Designing a helical minibinder against FlbD

The starting design was an 89-residue helical minibinder, resting its fourth helix and part of its third against strands and loops of the flagellar protein FlbD from Alicyclobacillus.

Target sequence: MIRVTRLKGSELWLNPLLVETIEATPDTVITMANGHKYVVVEDPGVITSKLIDIYRQIGLTRAVVQQEDRP

Starting binder sequence: SKREIRLLLKYIRRLRRIFRKRDPKDFKEMRRLKKKLKRVAKDPEYIMKVERLVERIQFYIKDPSPNHRVVVLTYLEDFIEDLEEELAQ

The two are predicted to dock like this:
């Protein structure tokens, strides 16, 4: 999950695997795969960094498991 | 004042009705209501919120899109909530 902040300051956790688009207008709008849209205070670069961090954690976990697996 | 809040709500609620449409095209009315909001706001906090809202409405008028619509609507709903809460005090 990635944590983002609505315009009024409340927090929202989104499934990073379901994020479809991120656009600044100039407010940041996140569009989910199901079409839902969220207006958040974080810049697209901040959200992208959060997505990348999750991908690295998933990748690191898979790398450890693959080292233990036999072909 | 409560009179200022009621006038702001009058115009903001009309804008919310417009932007709740799927593809709002009432550009003349949007411009008219923007101007009325700028004239009504006297409290510095409300002046600031009106300026932010007006800027997003201008972005929508210049480039109508679903993303710009949802931004304007979010600002409208948030502002209405704040004003209604203030009236309840």

Every structure and binding effect here was computed, and none was measured. The binder's Val70, Val71 and Thr74 covered the target's Val29 and Val39, while its Asn67 hydrogen-bonded to the target's Glu23 and Lys37. Binder Arg56 and Tyr75 met target Asp27, and binder Asp78, Glu81 and Asp82 gathered around target Lys8. Each round placed several mutations in the best design so far, the template. Mutations always refer to the binder.

Round 1. R56H, E81A and D82Y replaced the residues forming salt bridges to the target's Asp27 and Lys8. It seemed that the trio was highly unfavorable to predicted binding. No reliable bound arrangement emerged, plausibly because charge pairing was removed at both sites together.

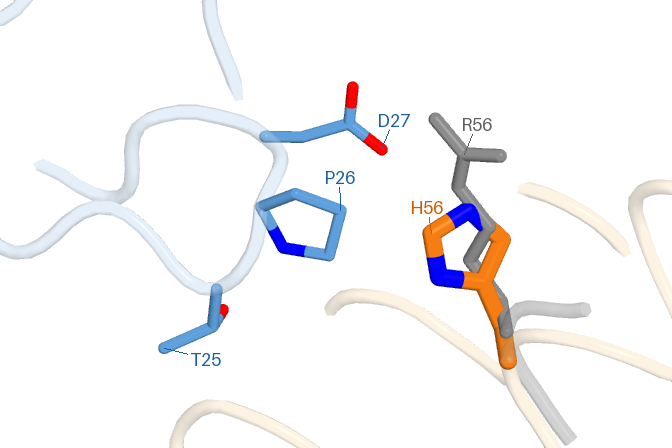
R56H near target Thr25, Pro26 and Asp27, with the old side chain gray, the new one orange and target residues blue. In every panel, a dashed line is a polar contact in that particular model; some don't hold up in repeat predictions, and the text doesn't count them.

Round 2. D26H changed a loop residue without lasting target contact, F59N a ring lying on target Pro26, and Y75R a tyrosine that touched target Leu7 and hydrogen-bonded to Asp27. Predicted binding came out stronger, and this became the template. Arg75 stayed against Leu7 and formed a salt bridge with Asp27. Asn59 only grazed the target, while Arg56 gained contact with Pro26. Either arginine contact might have helped, but no mutation was isolated.

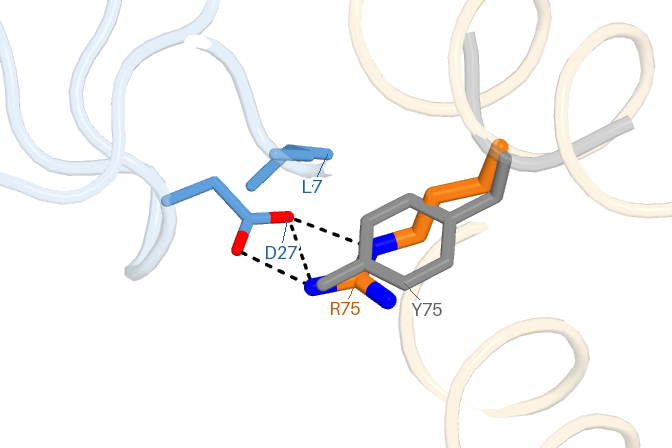
Y75R beside target Leu7 and Asp27.

Round 3. N59Y, V70Y, T74N and R75Y altered residues near target Pro26, on Val29 and Lys37, on Val39, and on Leu7 and Asp27, respectively. The computed verdict was greatly reduced binding. Tyr70 reached Tyr38, Val39 and the backbone of Lys37 but left Val29, and Asn74 set a polar amide against Val39. Despite the added contacts, the fit over these nonpolar strand residues may have suffered.

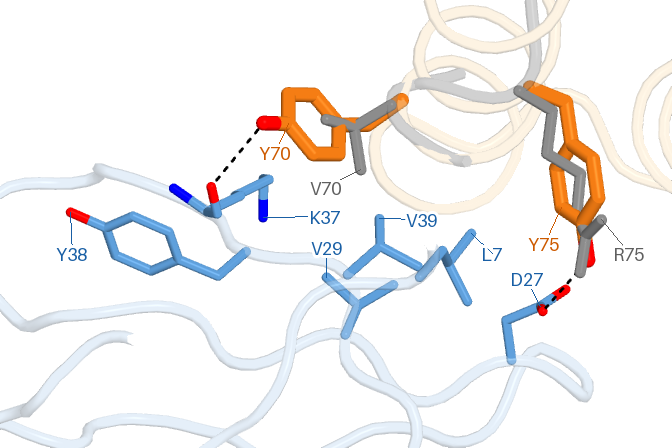
V70Y and R75Y with target Leu7, Asp27, Val29 and Lys37 through Val39.

Round 4. K35R and R69K changed residues with no steady partner, and R75Y replaced the arginine paired with target Asp27. Predicted binding stayed about level, and the template stood. Tyr75 touched Leu7 and hydrogen-bonded to Asp27, while Arg56 slipped off Pro26. Either side chain apparently served at position 75, so the arginine alone probably did not explain round 2.

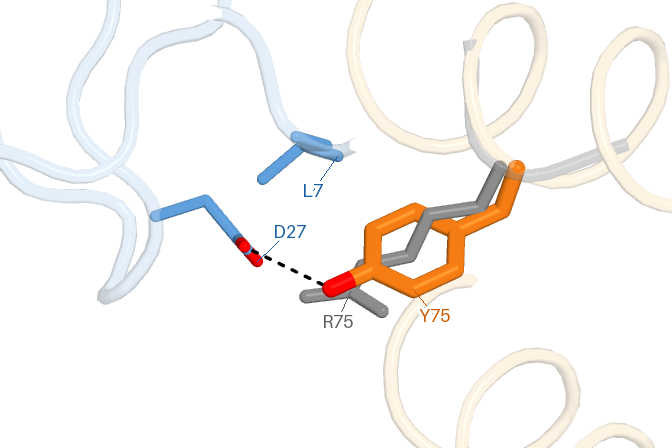
R75Y next to target Leu7 and Asp27.

Round 5. R56V and D78N changed contacts with the target's Pro26, Asp27 and Lys8, while P66A and N67R changed a residue brushing Lys37 and the hydrogen-bond partner of Glu23 and Lys37. The set appeared very unfavorable to predicted binding, and its placement was uncertain. Valine cannot form a salt bridge, and arginine may have been too long for Asn67's niche.

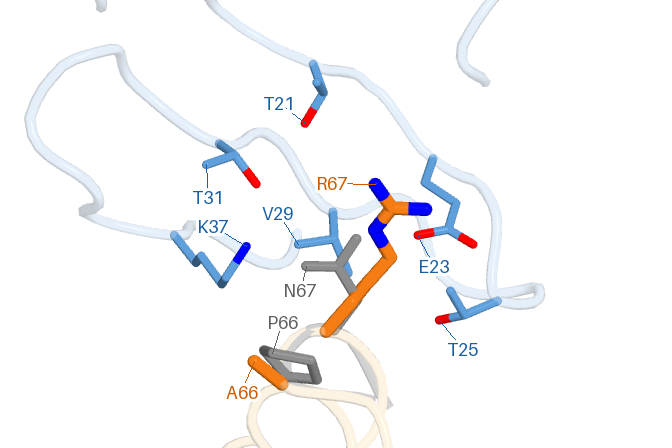
N67R and P66A, overlaid on the template's pose, near target Glu23, Val29 and Lys37.

Round 6. R56Q replaced a partner of target Asp27, and D78E, E81V and D82Q changed all three acids around target Lys8. Binding was predicted to be far weaker, with no dependable docking. Three salt-bridging residues had become neutral, and one lengthened acid probably could not compensate.

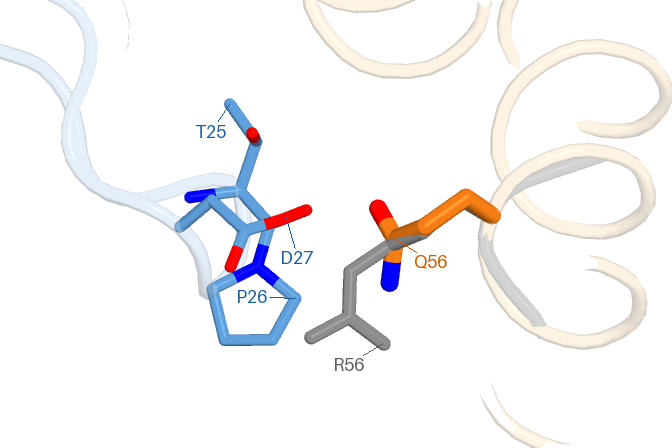
R56Q, overlaid on the template's pose, by target Pro26 and Asp27.

Round 7. R56W and R75E replaced both arginines at target Asp27, with N59Q near Pro26 and D78N at Lys8. The prediction was sharply reduced binding, without a trustworthy complex. Asp27 had lost its positive partners and could have faced a repelling glutamate.

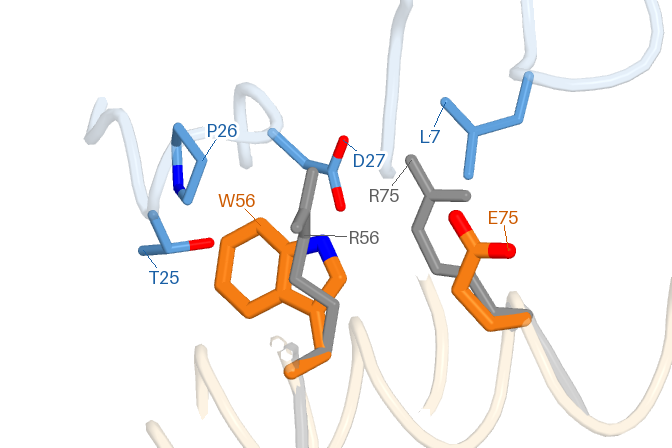
R56W and R75E, overlaid on the template's pose, with target Leu7, Pro26 and Asp27.

Round 8. N59D, V70T, R75H and D82E changed residues facing the target's Pro26, Val29 and Lys37, Leu7 and Asp27, and Lys8, respectively. Modelled binding went steeply down. His75 hydrogen-bonded to Asp27 and Thr74 gained Leu7, but neither position 56 nor 75 kept its salt bridge. Thr70 lost Val29, and Glu82 lost Lys8 despite keeping its charge, suggesting that geometry mattered too.

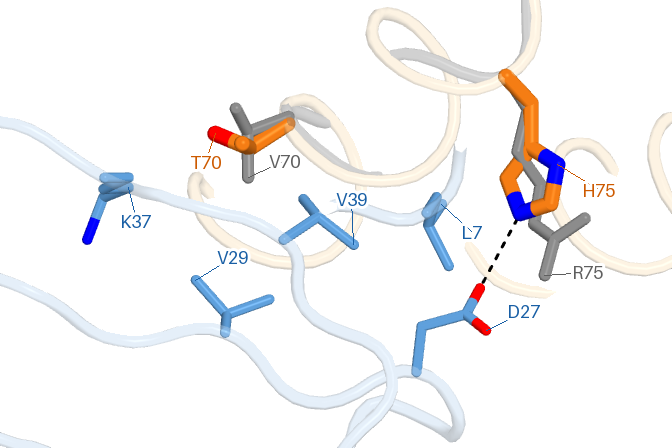
V70T and R75H among target Leu7, Asp27, Val29 and Lys37.

Round 9. N67W, V70Y and D78Y put aromatic rings where smaller residues had met the target's Glu23, Val29, Lys37 and Lys8. They seemed strongly unfavorable to predicted binding, and the binder's position was unresolved. Such bulk may have kept the helix from lying close to the strands.

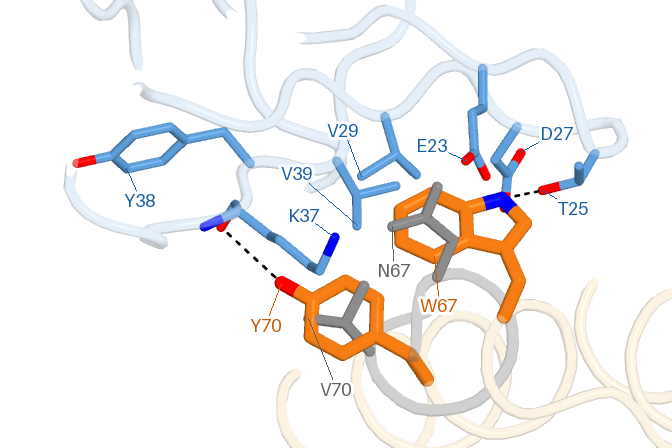
N67W and V70Y near target Glu23, Val29 and Lys37.

Round 10. I5A in the first helix and D23S and D63R in loops changed residues lacking steady target contact, and H68R changed one resting on target Thr25. Predicted binding came out stronger, and all four entered the template. Arg68 still touched Thr25 and the others gained no partner, so the contacts did not explain the gain. A more positive binder may have suited the target's Glu23 and Asp27.

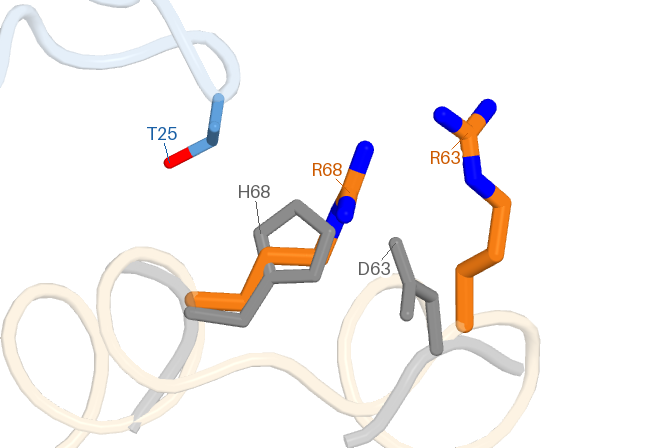
H68R and D63R, shown with target Thr25.

Round 11. R56T and N67F replaced partners of the target's Asp27, Glu23 and Lys37, and E81R and D82E changed both salt bridges to Lys8. The computed verdict was much poorer binding, with no settled arrangement. Phenylalanine cannot supply Asn67's hydrogen bonds, and an arginine at 81 could have repelled Lys8.

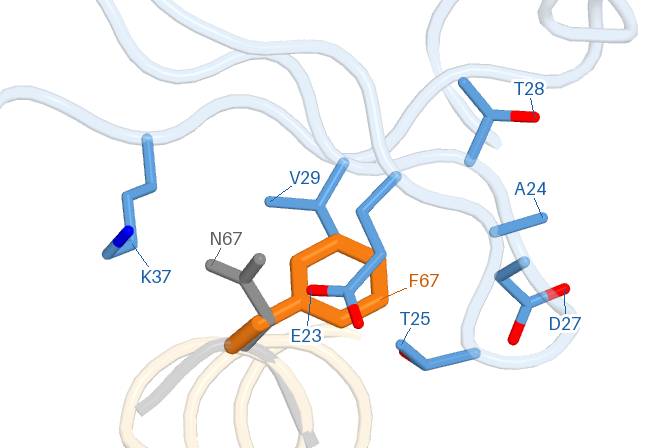
N67F, overlaid on the template's pose, near target Glu23, Val29 and Lys37.

Round 12. R68H changed the contact with target Thr25, V70Y and V71L enlarged the valines on Val29, Lys37, Asp27 and Val39, and D78H replaced an acid beside Lys8. Expected binding fell far below the template's, and the docking was unreliable. Crowding at the center of the interface was one possible cause.

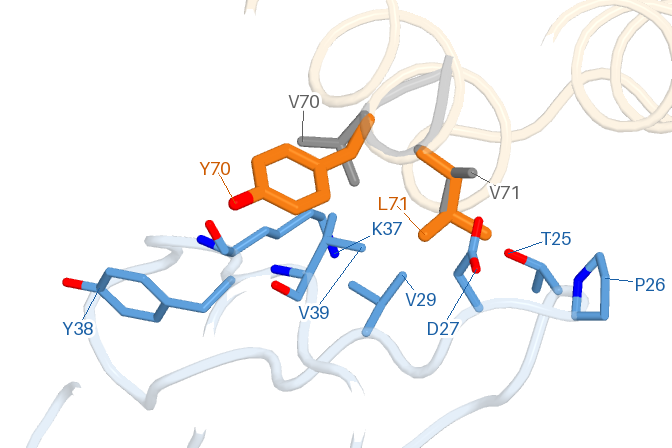
V70Y and V71L, overlaid on the template's pose, with target Asp27, Val29, Lys37 and Val39.

Round 13. R56L and R75L replaced the arginines on target Asp27, N67G removed the side chain meeting Glu23 and Lys37, and V71I enlarged a contact with Val39. The combination looked very unfavorable to predicted binding, yielding no credible complex. Charged target residues were probably left without polar partners.

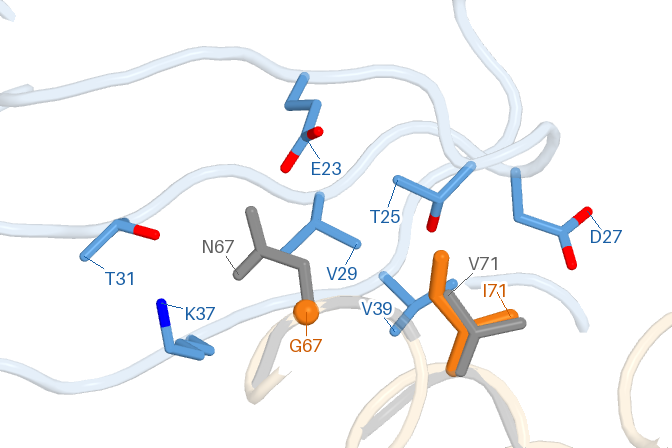
V71I and N67G, overlaid on the template's pose, near target Glu23, Asp27, Lys37 and Val39.

Round 14. R56F and N59Y introduced rings at positions facing target Pro26 and Asp27, while E81R and D82E altered the acids paired with Lys8. Modelled binding came out much weaker, and no placement was convincing. Rings can stack on proline, but any such benefit apparently did not offset the lost charge pairs.

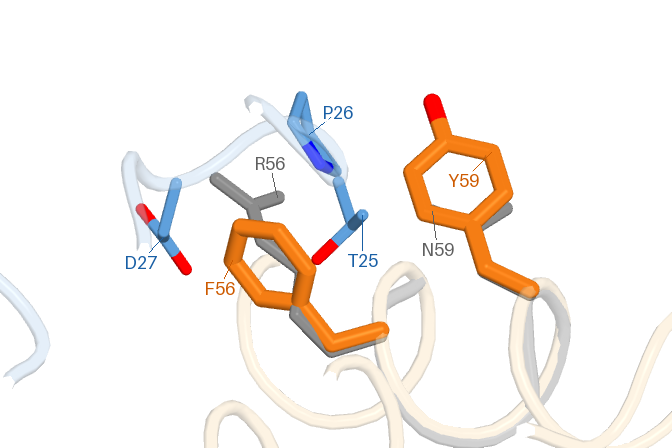
R56F and N59Y, overlaid on the template's pose, beside target Thr25, Pro26 and Asp27.

Round 15. R56Q, R68E and V70L changed the residues on the target's Pro26 and Asp27, Thr25, and Val29 and Lys37, respectively. The prediction was heavily reduced binding, with the complex undetermined. Losing two positive charges and adding an acid likely suited this acidic part of the target poorly.

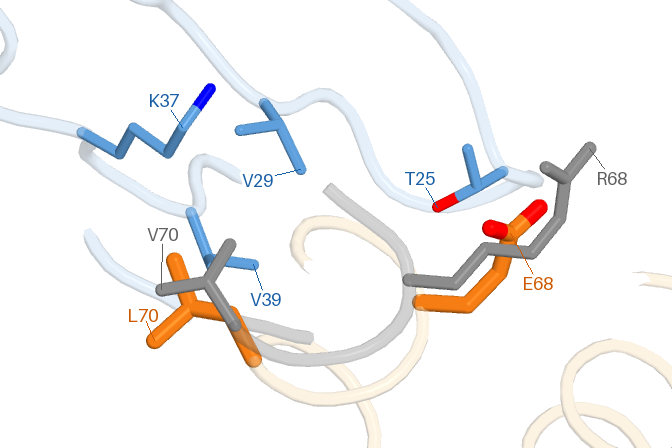
V70L and R68E with target Thr25, Val29 and Lys37.

Round 16. N59L changed a residue skimming target Pro26, N67H and V70L changed two on Val29 and Lys37, and R75A shortened one spanning Leu7 and Asp27. Computed binding dropped a long way, leaving no clear docking. Alanine was probably too short to reach either partner, and the larger residues at 67 and 70 may have fitted badly.

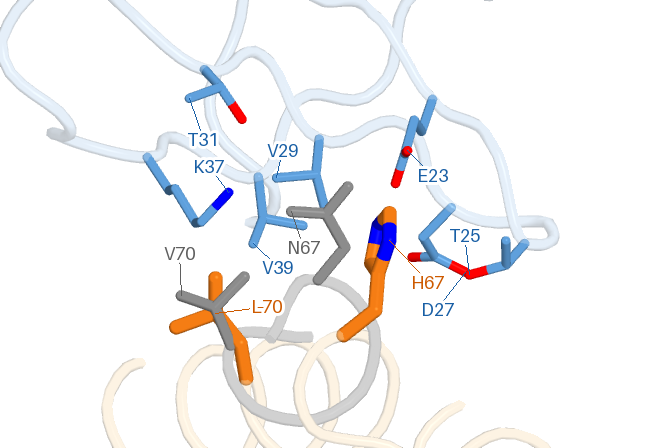
N67H and V70L near target Glu23, Val29 and Lys37.

Round 17. R56K and R75E changed both partners of target Asp27, and D78A and D82G removed two acids at Lys8. These seemed highly unfavorable to predicted binding, and no bound position could be trusted. Lysine preserved the charge at 56, but the accompanying charge losses prevented a fair test of it.

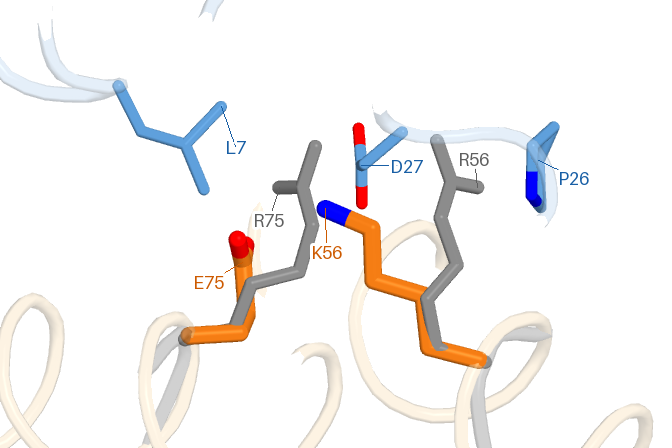
R56K and R75E, overlaid on the template's pose, by target Leu7, Pro26 and Asp27.

Round 18. N59D changed a light contact with target Thr25 and Pro26, T74L the residue on Val39, and E81R and D82Q the acids bridging to Lys8. Predicted binding came out far weaker. Leu74 added Leu7, but Arg81 put like charge beside Lys8, Gln82 lost contact, and Val70 left Val29. As in round 8, Arg56 lost its salt bridge, perhaps because Asp59 competed for it.

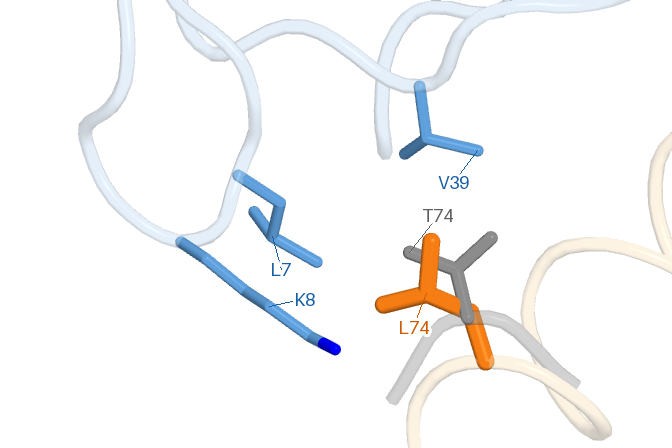
T74L with target Leu7, Lys8 and Val39.

Round 19. V54A changed a residue without steady contact, P66E one brushing target Lys37, V71T one on Asp27 and Val39, and R75Y one on Leu7 and Asp27. The computed verdict was essentially unchanged binding, so the template remained. Glu66 settled against Lys37, and Thr71 and Tyr75 hydrogen-bonded to Thr25 and Asp27, respectively. These contacts may have balanced the loss of Val39 by position 71 and of Val29 by Val70.

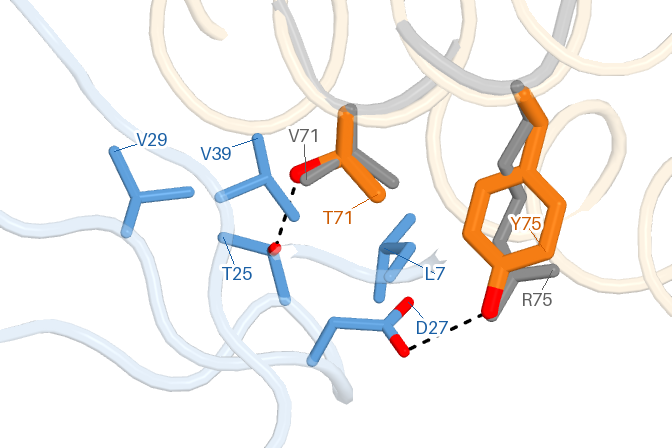
V71T and R75Y among target Leu7, Thr25, Asp27 and Val39.

The best design was that of round 10, carrying D26H, F59N and Y75R along with I5A, D23S, D63R and H68R. It was predicted to bind better than the start, with a confidently modelled interface.

Final binder sequence: SKREARLLLKYIRRLRRIFRKRSPKHFKEMRRLKKKLKRVAKDPEYIMKVERLVERIQNYIKRPSPNRRVVVLTRLEDFIEDLEEELAQ

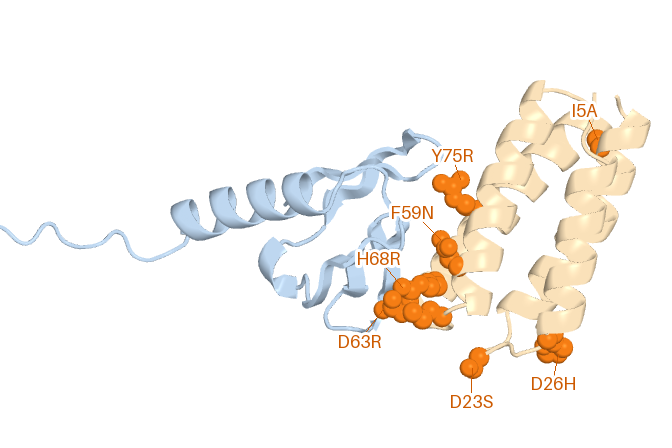
The final complex, with the target pale blue, the binder pale orange and side chains differing from the start as orange spheres.

What did this target want? Mutations always came in groups, so each preference is an inference. The predictions favored binder Arg56 against target Pro26 and Asp27, and arginine or tyrosine at 75 spanning Leu7 and Asp27. They favored Asn67 hydrogen-bonding to Glu23 and Lys37, with arginine at 68 fitting beside Thr25. Over the target's Val29 and Val39 they favored compact, branched residues: Val70, Thr74, and valine or possibly threonine at 71. Around target Lys8 they favored keeping Asp78, Glu81 and Asp82. They argued against replacing Arg56 or Asn67, adding bulk at the center of the fourth helix, placing acids at 59, 68 or 75, and turning a positive charge toward Lys8.